# Side-chain swaps in a nanobody against ribosomal protein bL9

The surface this nanobody covers on large ribosomal subunit protein bL9, from Planctomycetota, combines the aromatic face of a helix, a nearby loop, and a group of basic side chains from later in the chain. All structures and binding outcomes described here are computed predictions, and none comes from an assay.

Target sequence: MKTIELLLLETVDNLGIVGDVVKVKPGFARNYLLPHGIAVPPTPEMVEELAAKRAEEAARLAKLAEEQKAMVEKLEGFELTVERSANENGLLYGGVSQHEIALALQAEGFAIDDRHVRIGDQIKRLDAYDIPIVLNKELKTEIKLWVVSDDPSVQAVEEDEPAEEQAEGGEEAVAEGEESAEAVTADAE

Starting nanobody: QVQLQESGGGLVQAGGSLRLSCAASGSDFKYYYKGWYRQAPGKEREFVAGITWDGSTFYADSVKGRFTISRDNAKNTVYLQMNSLKPEDTAVYYCAVADDDLSVALFIYGEGIDYWGQGTQVTVSS

Structure prediction before any mutation:
């Protein structure tokens, strides 16, 4: 296959960093890299002129990779809880999207964008999920997401309280909004 | 690690329709850039259609309005619905995936593709 060599004037992910001489297919060069000013034909003078910028970019990327690796280590197995409304079968009225998961992680101090949260469809049921977090091919992990009911009557229906008069109807107590499925609470009083 | 198998090709008259499928093995299929390329005899492989991890679609100019890419993450499958087929669409069609956060331009020009399918023949007679 025929390739040509071009000098990158800027970093292109999965191709090279600024100052690299890369081998690319002629069509990619002619229709994208050259017209957009991303690369030029290499000369020894320009390669040397960009050598310092290449070294700076390499150092910057190395530092970024270390920071991302440290973040991924903290994320591994991280437990995130979200509260949602659900029906009696545990089906959410509104799903949990990748955006909502990313915002929850950002609130915990993680620099995670929507694109890093790799779920195919919104989450629609109360349950626990393993959520892939992918920064790149080399930095992937999972978090544990707990989707729990925001309805305290579901959680705290420890009653049917009986109380003495309960024999006929029944009555009361619920833990607030932490986990589990919803329940319908009847107010007999 | 990922294996891709295309199906749905065949012979069809101009103006007809075909639907291609690409089934993938591998737990990470839903996280890939996925797409279709084609190669006519004597020509280089060229981009046809792509879909990103979040469901956004993009197409080569020559197929816009006629072809539709879609996916079914539960079945680890990507589809290409081809309508209003022309003899110029005759080619071997390849499924392709990339498991990295590429720019759309890199995917369109075939840079950074991680896995290719075996190909399925589509022949459009006049």
């Amino acid at each position: 296959m025929k390739t040509i060599e071009l000098l990158l004037l800027e970093t292109v992910d999965n191709l090279g960093i600024v100052g690299d001489v890369v081998k690319v297919k002629p069509g990619f060069a002619r229709n994208y890299l050259l017209p957009h000013g991303i690369a030029v034909p290499p000369t020894p003078e320009m390669v040397e002129e960009l050598a310092a910028k290449r070294a700076e970019e390499a150092a910057r990327l190395a530092k970024l990779a270390e920071e991302q690796k440290a973040m991924v280590e903290k994320l591994e197995g991280f437990e995130l809880t979200v509260e949602r409304s659900a029906n009696e079968n545990g089906l959410l009225y509104g799903g949990v999207s990748q955006h909502e998961i990313a915002l929850a992680l950002q609130a915990e101090g993680f620099a995670i964008d929507d694109r890093h949260v790799r779920i195919g469809d919104q989450i629609k049921r109360l349950d626990a999920y393993d959520i892939p977090i992918v920064l790149n091919k080399e930095l992937k992990t999972e978090i544990k997401l707990w989707v729990v009911s925001d309805d305290p009557s579901v959680q705290a229906v420890e009653e049917d309280e009986p109380a003495e008069e309960q024999a006929e109807g029944g009555e009361e107590a619920v833990a607030e909004g932490e986990e589990s499925a919803e329940a319908v609470t009847a107010d007999a009083e | 690690q990922v294996q891709l198998q295309e199906s749905g090709g065949g012979l069809v008259q101009a103006g007809g329709s075909l639907r291609l499928s690409c089934a993938a093995s591998g737990s990470d299929f839903k996280y890939y850039y996925k797409g279709w390329y084609r190669q006519a005899p004597g020509k280089e492989r060229e981009f046809v259609a792509g879909i990103t991890w979040d469901g956004s679609t993009f197409y080569a100019d020559s197929v816009k309005g006629r072809f539709t890419i879609s996916r079914d993450n539960a079945k680890n499958t990507v589809y290409l619905q081809m309508n209003s087929l022309k003899p110029e669409d005759t080619a071997v069609y390849y499924c392709a995936v990339a498991d990295d956060d590429l720019s759309v331009a890199l995917f369109i020009y075939g840079e950074g593709i991680d896995y290719w399918g075996q190909g399925t023949q589509v022949t459009v007679s006049s």

Numbering is sequential along each chain and follows no antibody scheme. In the starting model, the binder's CDR3 lies against target V12 and N14 in the loop, G27, F28, N31 and Y32 in the helix, and K137. CDR1 reaches target R118 and P132, and CDR2 meets target R115.

Each variant is made from the incumbent, the best design so far. Its swaps carry forward only if it becomes the new incumbent.

## The basic side chains

Variant 1 makes D100->Q, replacing a CDR3 aspartate that touches target N14 and forms a salt bridge with target K137. It is predicted to be neither a stronger nor a weaker binder than the starting design. In a shifted pose, the glutamine touches both residues and hydrogen-bonds to N14, which may offset the lost charge pair.

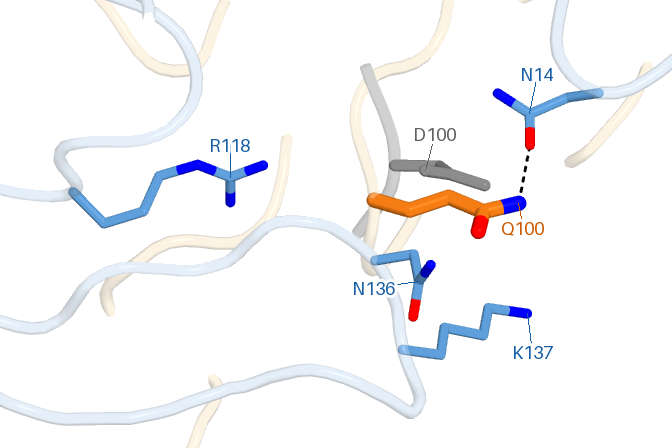
D100->Q is shown with the old side chain in gray, the new one in orange, and target N14, R118, N136 and K137 in blue. In every panel, a dashed line is a polar contact in that particular model; the text follows the consensus of the predictions, so the two can differ.

Variant 2 carries W53->E + D54->S + D114->Y. Binder W53 rests on target R115, binder D54 has no stable partner, and binder D114 pairs with target K137. These swaps undermine the predicted interaction. No reliable pose emerges, so the loss of the tryptophan contact and the salt bridge is only a possible cause.

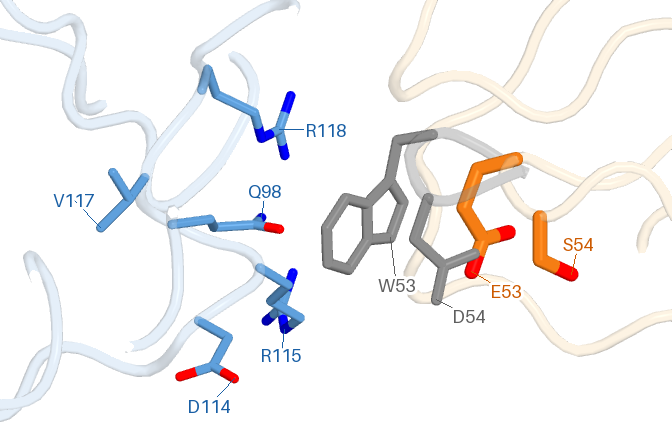
W53->E + D54->S is shown near target Q98, D114, R115, V117 and R118.

Variant 3 combines Y31->R + L106->M + D114->G. The tyrosine touches target R118 and P132, the leucine target V12 and F28, and the aspartate target K137. No appreciable effect on affinity is expected. The pose moves: binder R31 keeps target P132 and pairs with target E142, M106 meets target N14 and F28, and G114 has no lasting contact. Binder R71 gains a hydrogen bond to the backbone of target G120, and binder D101 a salt bridge to target R118, so gains may balance losses.

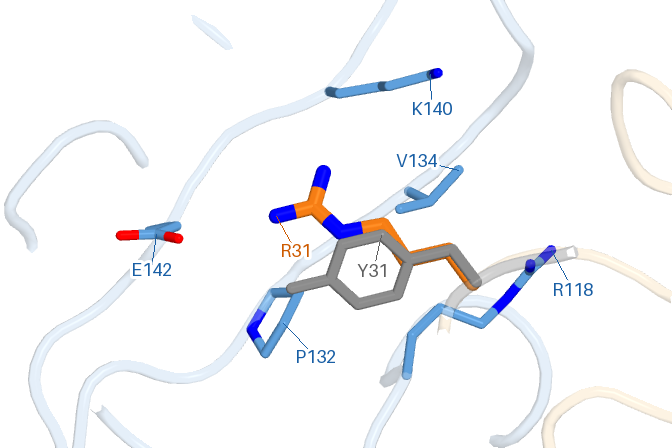
Y31->R is shown near target R118, P132 and E142, with the old binder superimposed on the new pose.

## The aromatic helix and the surfaces around it

Variant 4 makes G110->D at a CDR3 glycine that only grazes target K25. The modelled association improves, and this variant becomes the incumbent. The aspartate forms both a salt bridge and a backbone hydrogen bond with K25, while a shift in pose brings binder E111 against target V24. Pairing the lysine with an acid probably helps secure this end of the loop.

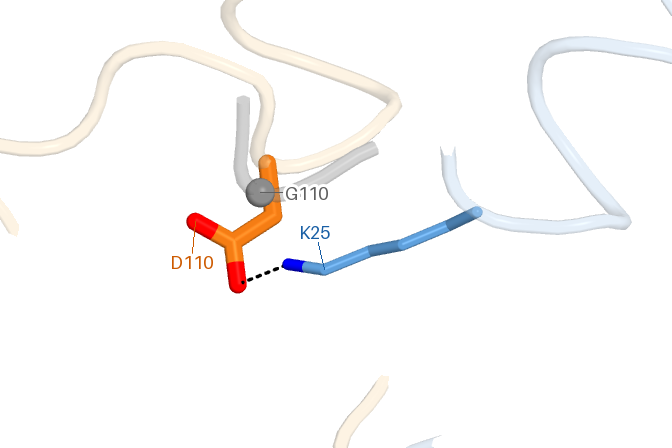
G110->D is shown beside target K25.

Variant 5 carries Y31->W + D101->F + A105->P. In the incumbent, binder Y31 brushes target R118, D101 lies against target R115, and A105 against target Y32. The variant is predicted to bind more tightly and takes over as incumbent.

In the altered pose, binder W31 covers target Q98 and R118, and P105 stays on target Y32. Binder F101 settles against target V134, L135 and N136, with a backbone hydrogen bond to target N14. Binder D100 gains bonds to target R115 and R118, although binder D114 loses its salt bridge. A phenyl ring on hydrophobic strand residues is a plausible benefit, but the three contributions cannot be separated.

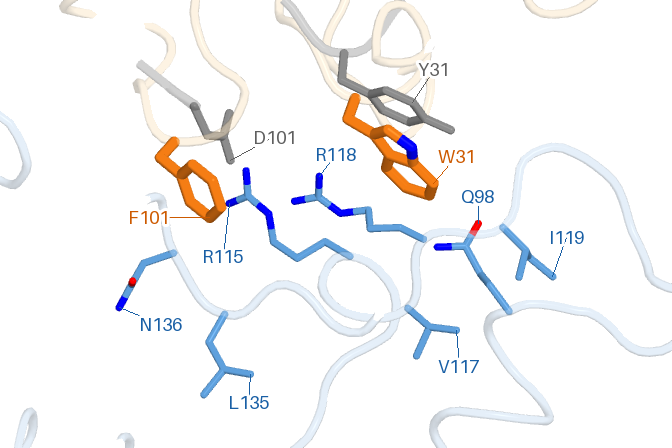
D101->F + Y31->W is shown with target Q98, R115, R118, L135 and N136.

Variant 6 introduces Y109->L + D110->A + E111->D. The tyrosine spans target G27, F28, N31 and Y32, the aspartate pairs with target K25, and the glutamate contacts target V24, K25 and F28. Against the incumbent, the computed hold on the target is far looser. The binder has no dependable placement, perhaps because three adjacent sets of contacts are disturbed at once.

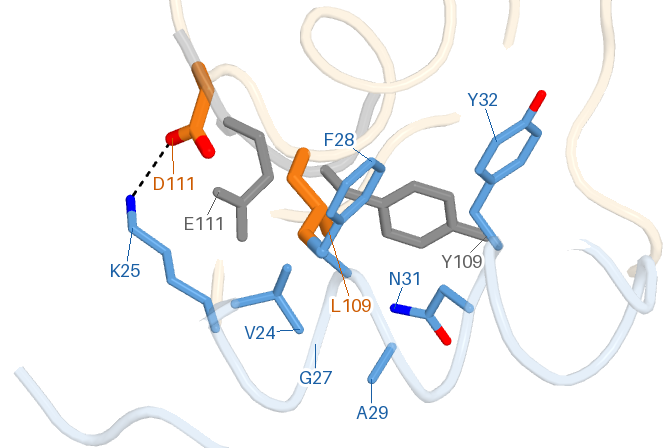
Y109->L + E111->D is shown with target V24, K25, G27, F28, N31 and Y32.

## The D13 and R118 loops

Variant 7 makes S103->Q at a CDR3 serine with no consistent target contact. It is predicted to be a weaker binder than the incumbent. The pose shifts, the glutamine skims target V12 and D13, and binder D114 regains its salt bridge to target K137. These contacts do not explain the decline.

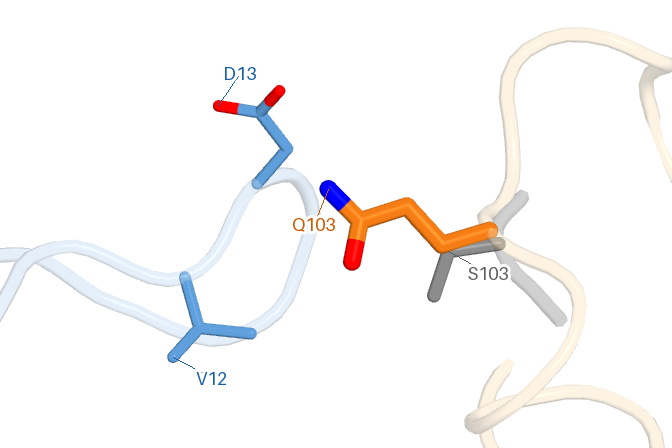
S103->Q is shown beside target V12 and D13.

Variant 8 combines K30->L + Y33->N + D100->Q + S103->Q. Binder K30 lightly touches target Q98, I119 and G120, while binder Y33 and S103 lack stable partners. Binder D100 has a backbone hydrogen bond with target R115 and a salt bridge with target R118. Together the swaps reinforce the predicted interaction, and all four pass into the new incumbent.

Binder L30 now rests on target G120, and N33 remains without a steady partner. Binder Q100 hydrogen-bonds to target R118 and the R115 backbone, and Q103 to the backbone of target D13. Binder W31 adds target I119, F101 adds target H116 but loses its bond to N14, and binder D114 pairs with target K137. Neither glutamine helps alone in earlier designs, so the gain may come from the CDR1 swaps or from the combination.

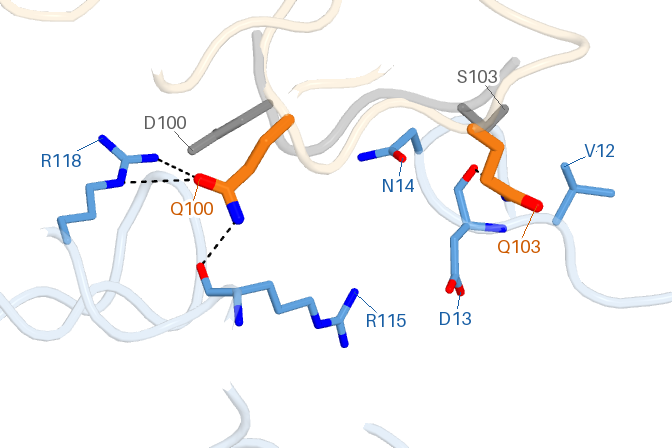
D100->Q + S103->Q is shown with target V12, D13, N14, R115 and R118.

Variant 9 carries W31->F + P105->A + D110->G. The tryptophan lies on target R118 and I119, the proline on target Y32, and the aspartate pairs with target K25. The expected effect on affinity is strongly detrimental. The smaller residues keep the same partners, but the K25 salt bridge disappears, as does the bond from binder Q103 to target D13. Those losses and a reduced packing surface may add up.

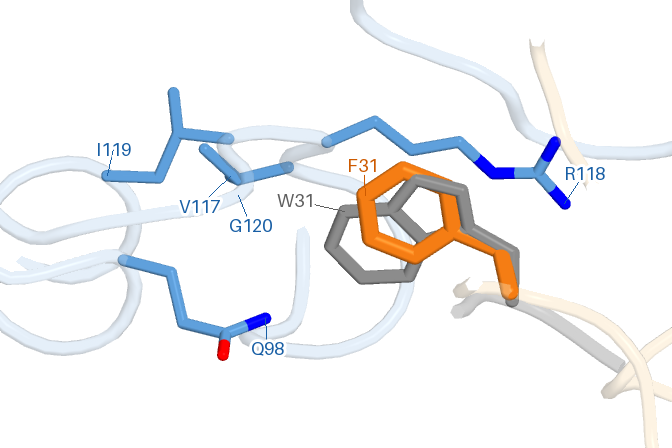
W31->F is shown with target Q98, V117, R118, I119 and G120.

Variant 10 introduces W31->I + W53->Y + L106->Q. Binder W31 contacts target R118 and I119, W53 target R115, and L106 target N14 and F28. The modelled association deteriorates sharply. In a shifted pose, the isoleucine keeps both partners, the tyrosine hydrogen-bonds to target Q98, and the glutamine touches target F28. That glutamine also bonds to the backbone of target D13, which binder Q103 releases. The new hydrogen bonds apparently fail to make up for the nonpolar surface removed.

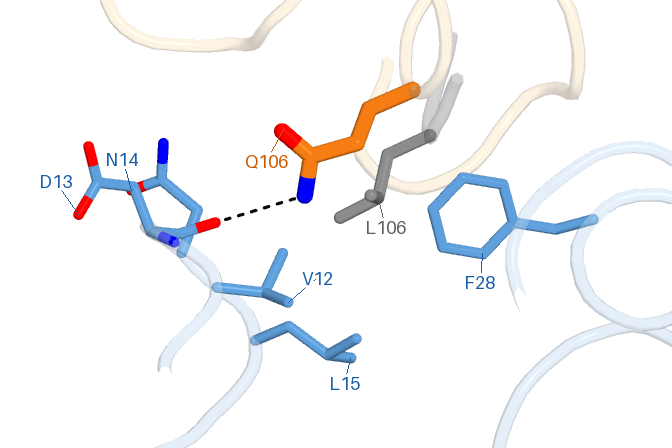
L106->Q is shown with target V12, D13, N14, L15 and F28.

Variant 11 makes W31->Y + Q103->D + L106->I + E111->L. On the target, the outgoing residues respectively meet R118 and I119, the D13 backbone, N14 and F28, and V24, K25 and F28. The variant is expected to bind far less tightly than the incumbent. Binder Y31 bonds to the backbone of target R118 and G120, and I106 touches target V12 and F28, but D103 disengages and L111 retains only target F28. Binder W53, L102 and D110 also lose contacts, suggesting disruption across the interface.

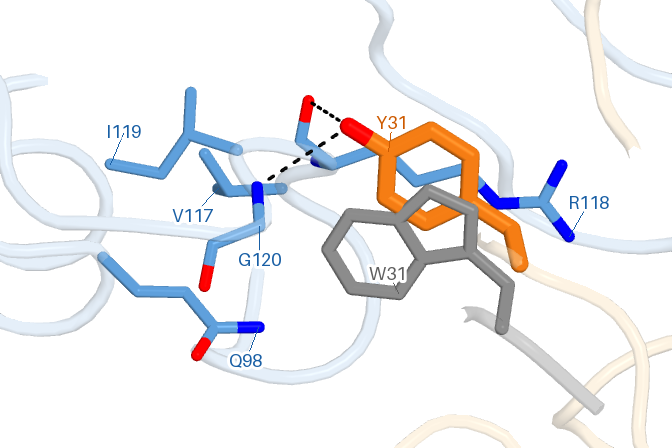
W31->Y is shown with target Q98, V117, R118, I119 and G120.

## CDR1 and the ring contacts of CDR3

Variant 12 combines L30->M + Q100->K + F101->R + Y109->K. The leucine touches target G120, and the glutamine bonds to target R115 and R118. The phenylalanine sits among target R115, H116 and V134 to N136, and the tyrosine covers the aromatic helix. The predicted hold is much looser than the incumbent's. No trustworthy pose results; plausibly, two rings are missed and the added positive charges are repelled by the target's arginines.

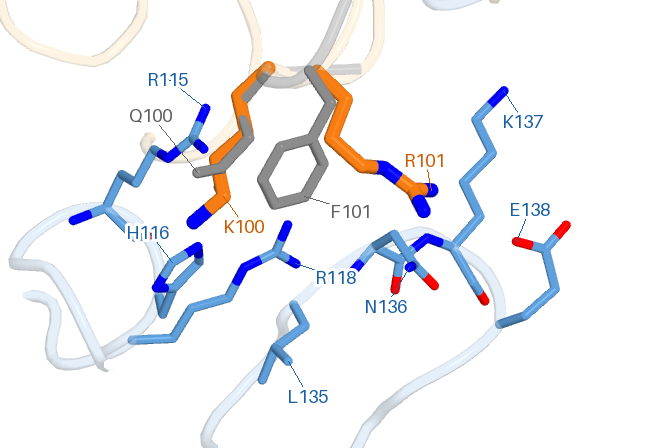
F101->R + Q100->K is superimposed on the earlier design's pose, near target R115, H116, R118, L135 and N136.

Variant 13 carries D28->P + L30->F + Y109->L. Binder D28 grazes target R118, L30 meets target G120, and Y109 lies across the aromatic helix. This is predicted to be by far the weaker binder. Its placement is too uncertain to assign contacts. It shares Y109->L with variant 6, which casts suspicion on that swap without isolating it.

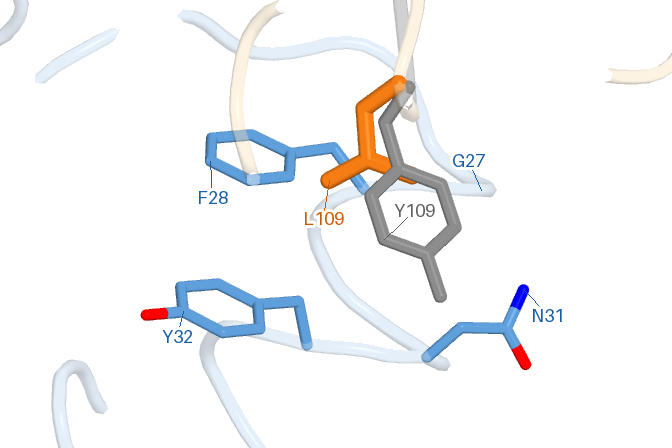
Y109->L is superimposed on the earlier design's pose, beside target G27, F28, N31 and Y32.

Variant 14 makes Y109->N alone, replacing the ring that spans target G27, F28, N31 and Y32. The swap undermines the computed interaction. The asparagine reaches only F28, and binder E111 loses its packing against target V24 and K25. A broad ring seems both to cover the helix and to support the neighboring stretch of CDR3.

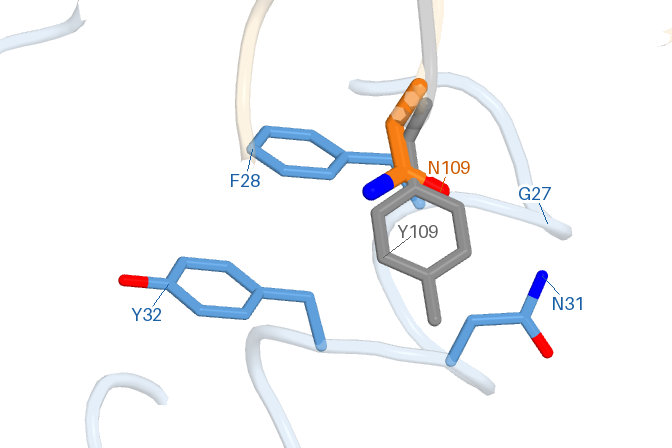
Y109->N is shown with target G27, F28, N31 and Y32.

## Around target R118, Y32 and K137

Variant 15 introduces Q100->L + P105->I + D110->G. The glutamine bonds to target R115 and R118, the proline touches target Y32, and the aspartate pairs with target K25. Essentially no effect on affinity is expected. Binder L100 lies against both arginines, I105 stays on target Y32, and G110 keeps the backbone bond to target K25. Binder Q103 adds a backbone hydrogen bond with target N14. The new contacts may compensate for the lost salt bridge, which would explain the contrast with variant 9.

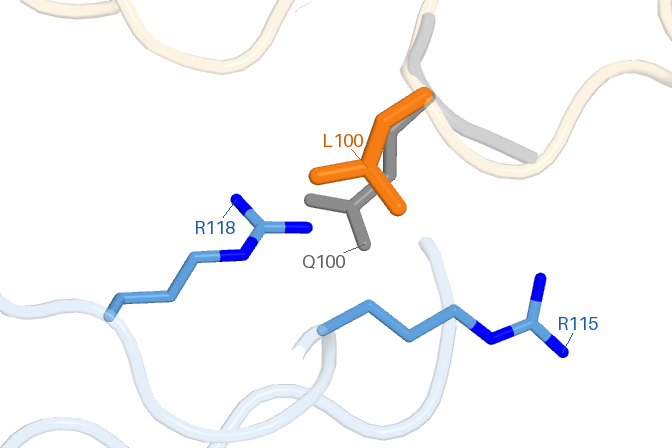
Q100->L is shown beside target R115 and R118.

Variant 16 makes W31->N at the CDR1 tryptophan resting on target R118 and I119. The modelled association deteriorates. The asparagine retains only R118, and although binder Q100 adds packing there, binder D114 loses its salt bridge to target K137. The large indole probably covers this target loop better than a smaller side chain can.

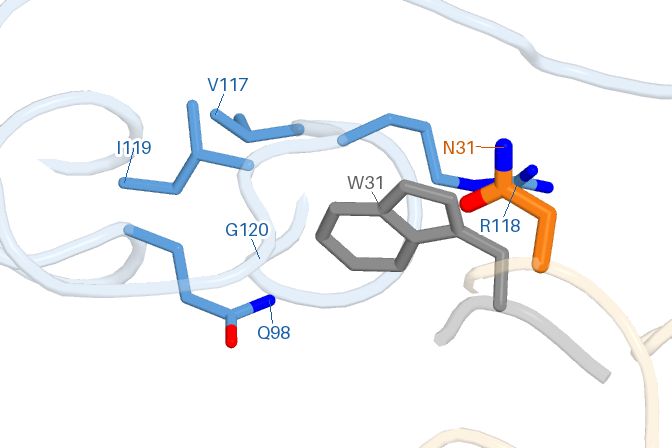
W31->N is shown with target Q98, V117, R118, I119 and G120.

Variant 17 carries L102->K + P105->L + D114->L, at residues that contact target N14, Y32 and K137, respectively. It is predicted to bind much less tightly than the incumbent. Binder L105 still meets target Y32, but K102 and L114 find no stable partners. Binder D99, Q103 and L106 also lose contacts, so loosening at both target K137 and the D13 loop is a likely cause.

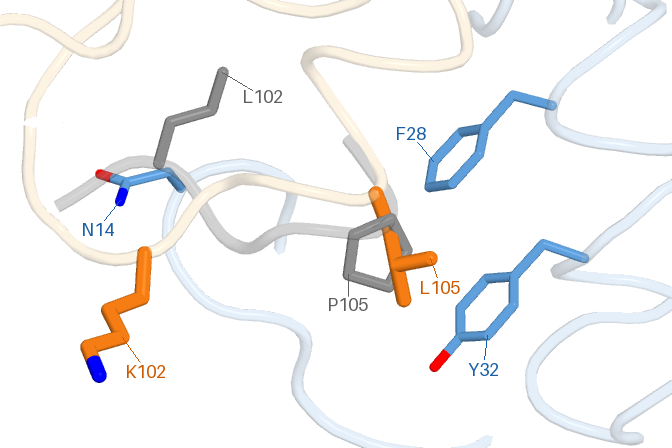
P105->L + L102->K is shown with target N14, F28 and Y32.

Variant 18 combines D99->E + F101->Y + L106->W + D110->E. Binder D99 touches target K137, F101 lies among target R115, H116 and V134 to N136, L106 meets target N14 and F28, and D110 pairs with target K25. The computed hold is far looser than the incumbent's. No pose can be assigned with confidence. Every swap enlarges a side chain, so crowding is possible even though the charges are preserved.

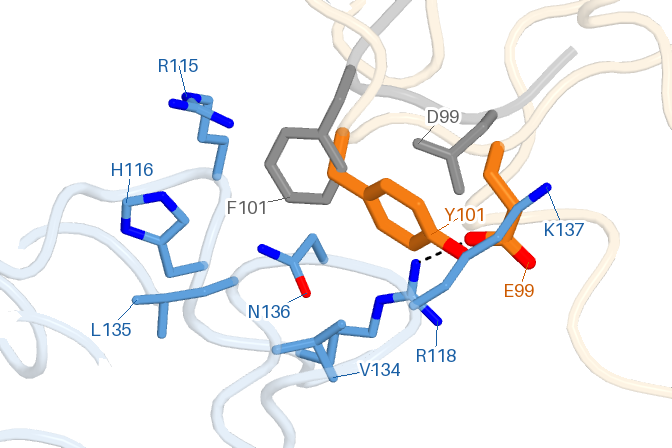
F101->Y + D99->E is shown with target R115, H116, V134, L135, N136 and K137.

## The whole interface

The best design is variant 8, which differs from the start by K30->L + Y31->W + Y33->N + D100->Q + D101->F + S103->Q + A105->P + G110->D. Its predicted binding is far better than that of the starting nanobody, and its interface is modelled with moderate confidence.

Final nanobody: QVQLQESGGGLVQAGGSLRLSCAASGSDFLWYNKGWYRQAPGKEREFVAGITWDGSTFYADSVKGRFTISRDNAKNTVYLQMNSLKPEDTAVYYCAVADQFLQVPLFIYDEGIDYWGQGTQVTVSS

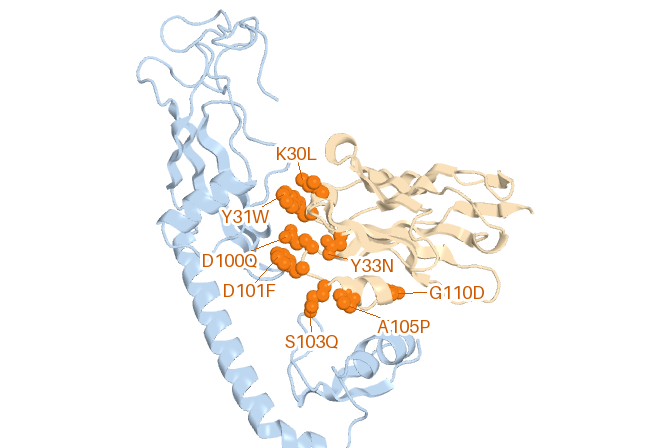
The final complex is shown with the target in pale blue, the binder in pale orange, and side chains that differ from the start as orange spheres.

The predictions favor large aromatic side chains at two binder positions: tyrosine at 109 across the target's F28 helix, and tryptophan at 31 against target R118 and I119. They also favor aspartate at binder 110 opposite target K25, although other changes can apparently offset its loss. Single swaps support all three preferences.

Less directly, the combined swaps favor binder F101 against target V134 and L135, leucines at 102 and 106 around target N14 and F28, W53 on target R115, and E111 beside target V24 and K25. Binder positions 100 and 105 appear more tolerant, with leucine and isoleucine able to stand in for glutamine and proline, while the value of glutamine at 103 seems to depend on its surroundings.

The predictions argue against shrinking the rings at binder 31 and 109. More tentatively, they disfavor placing positive charge near the target's arginines, trading nonpolar packing for extra hydrogen bonds, and enlarging several CDR3 contact residues at once.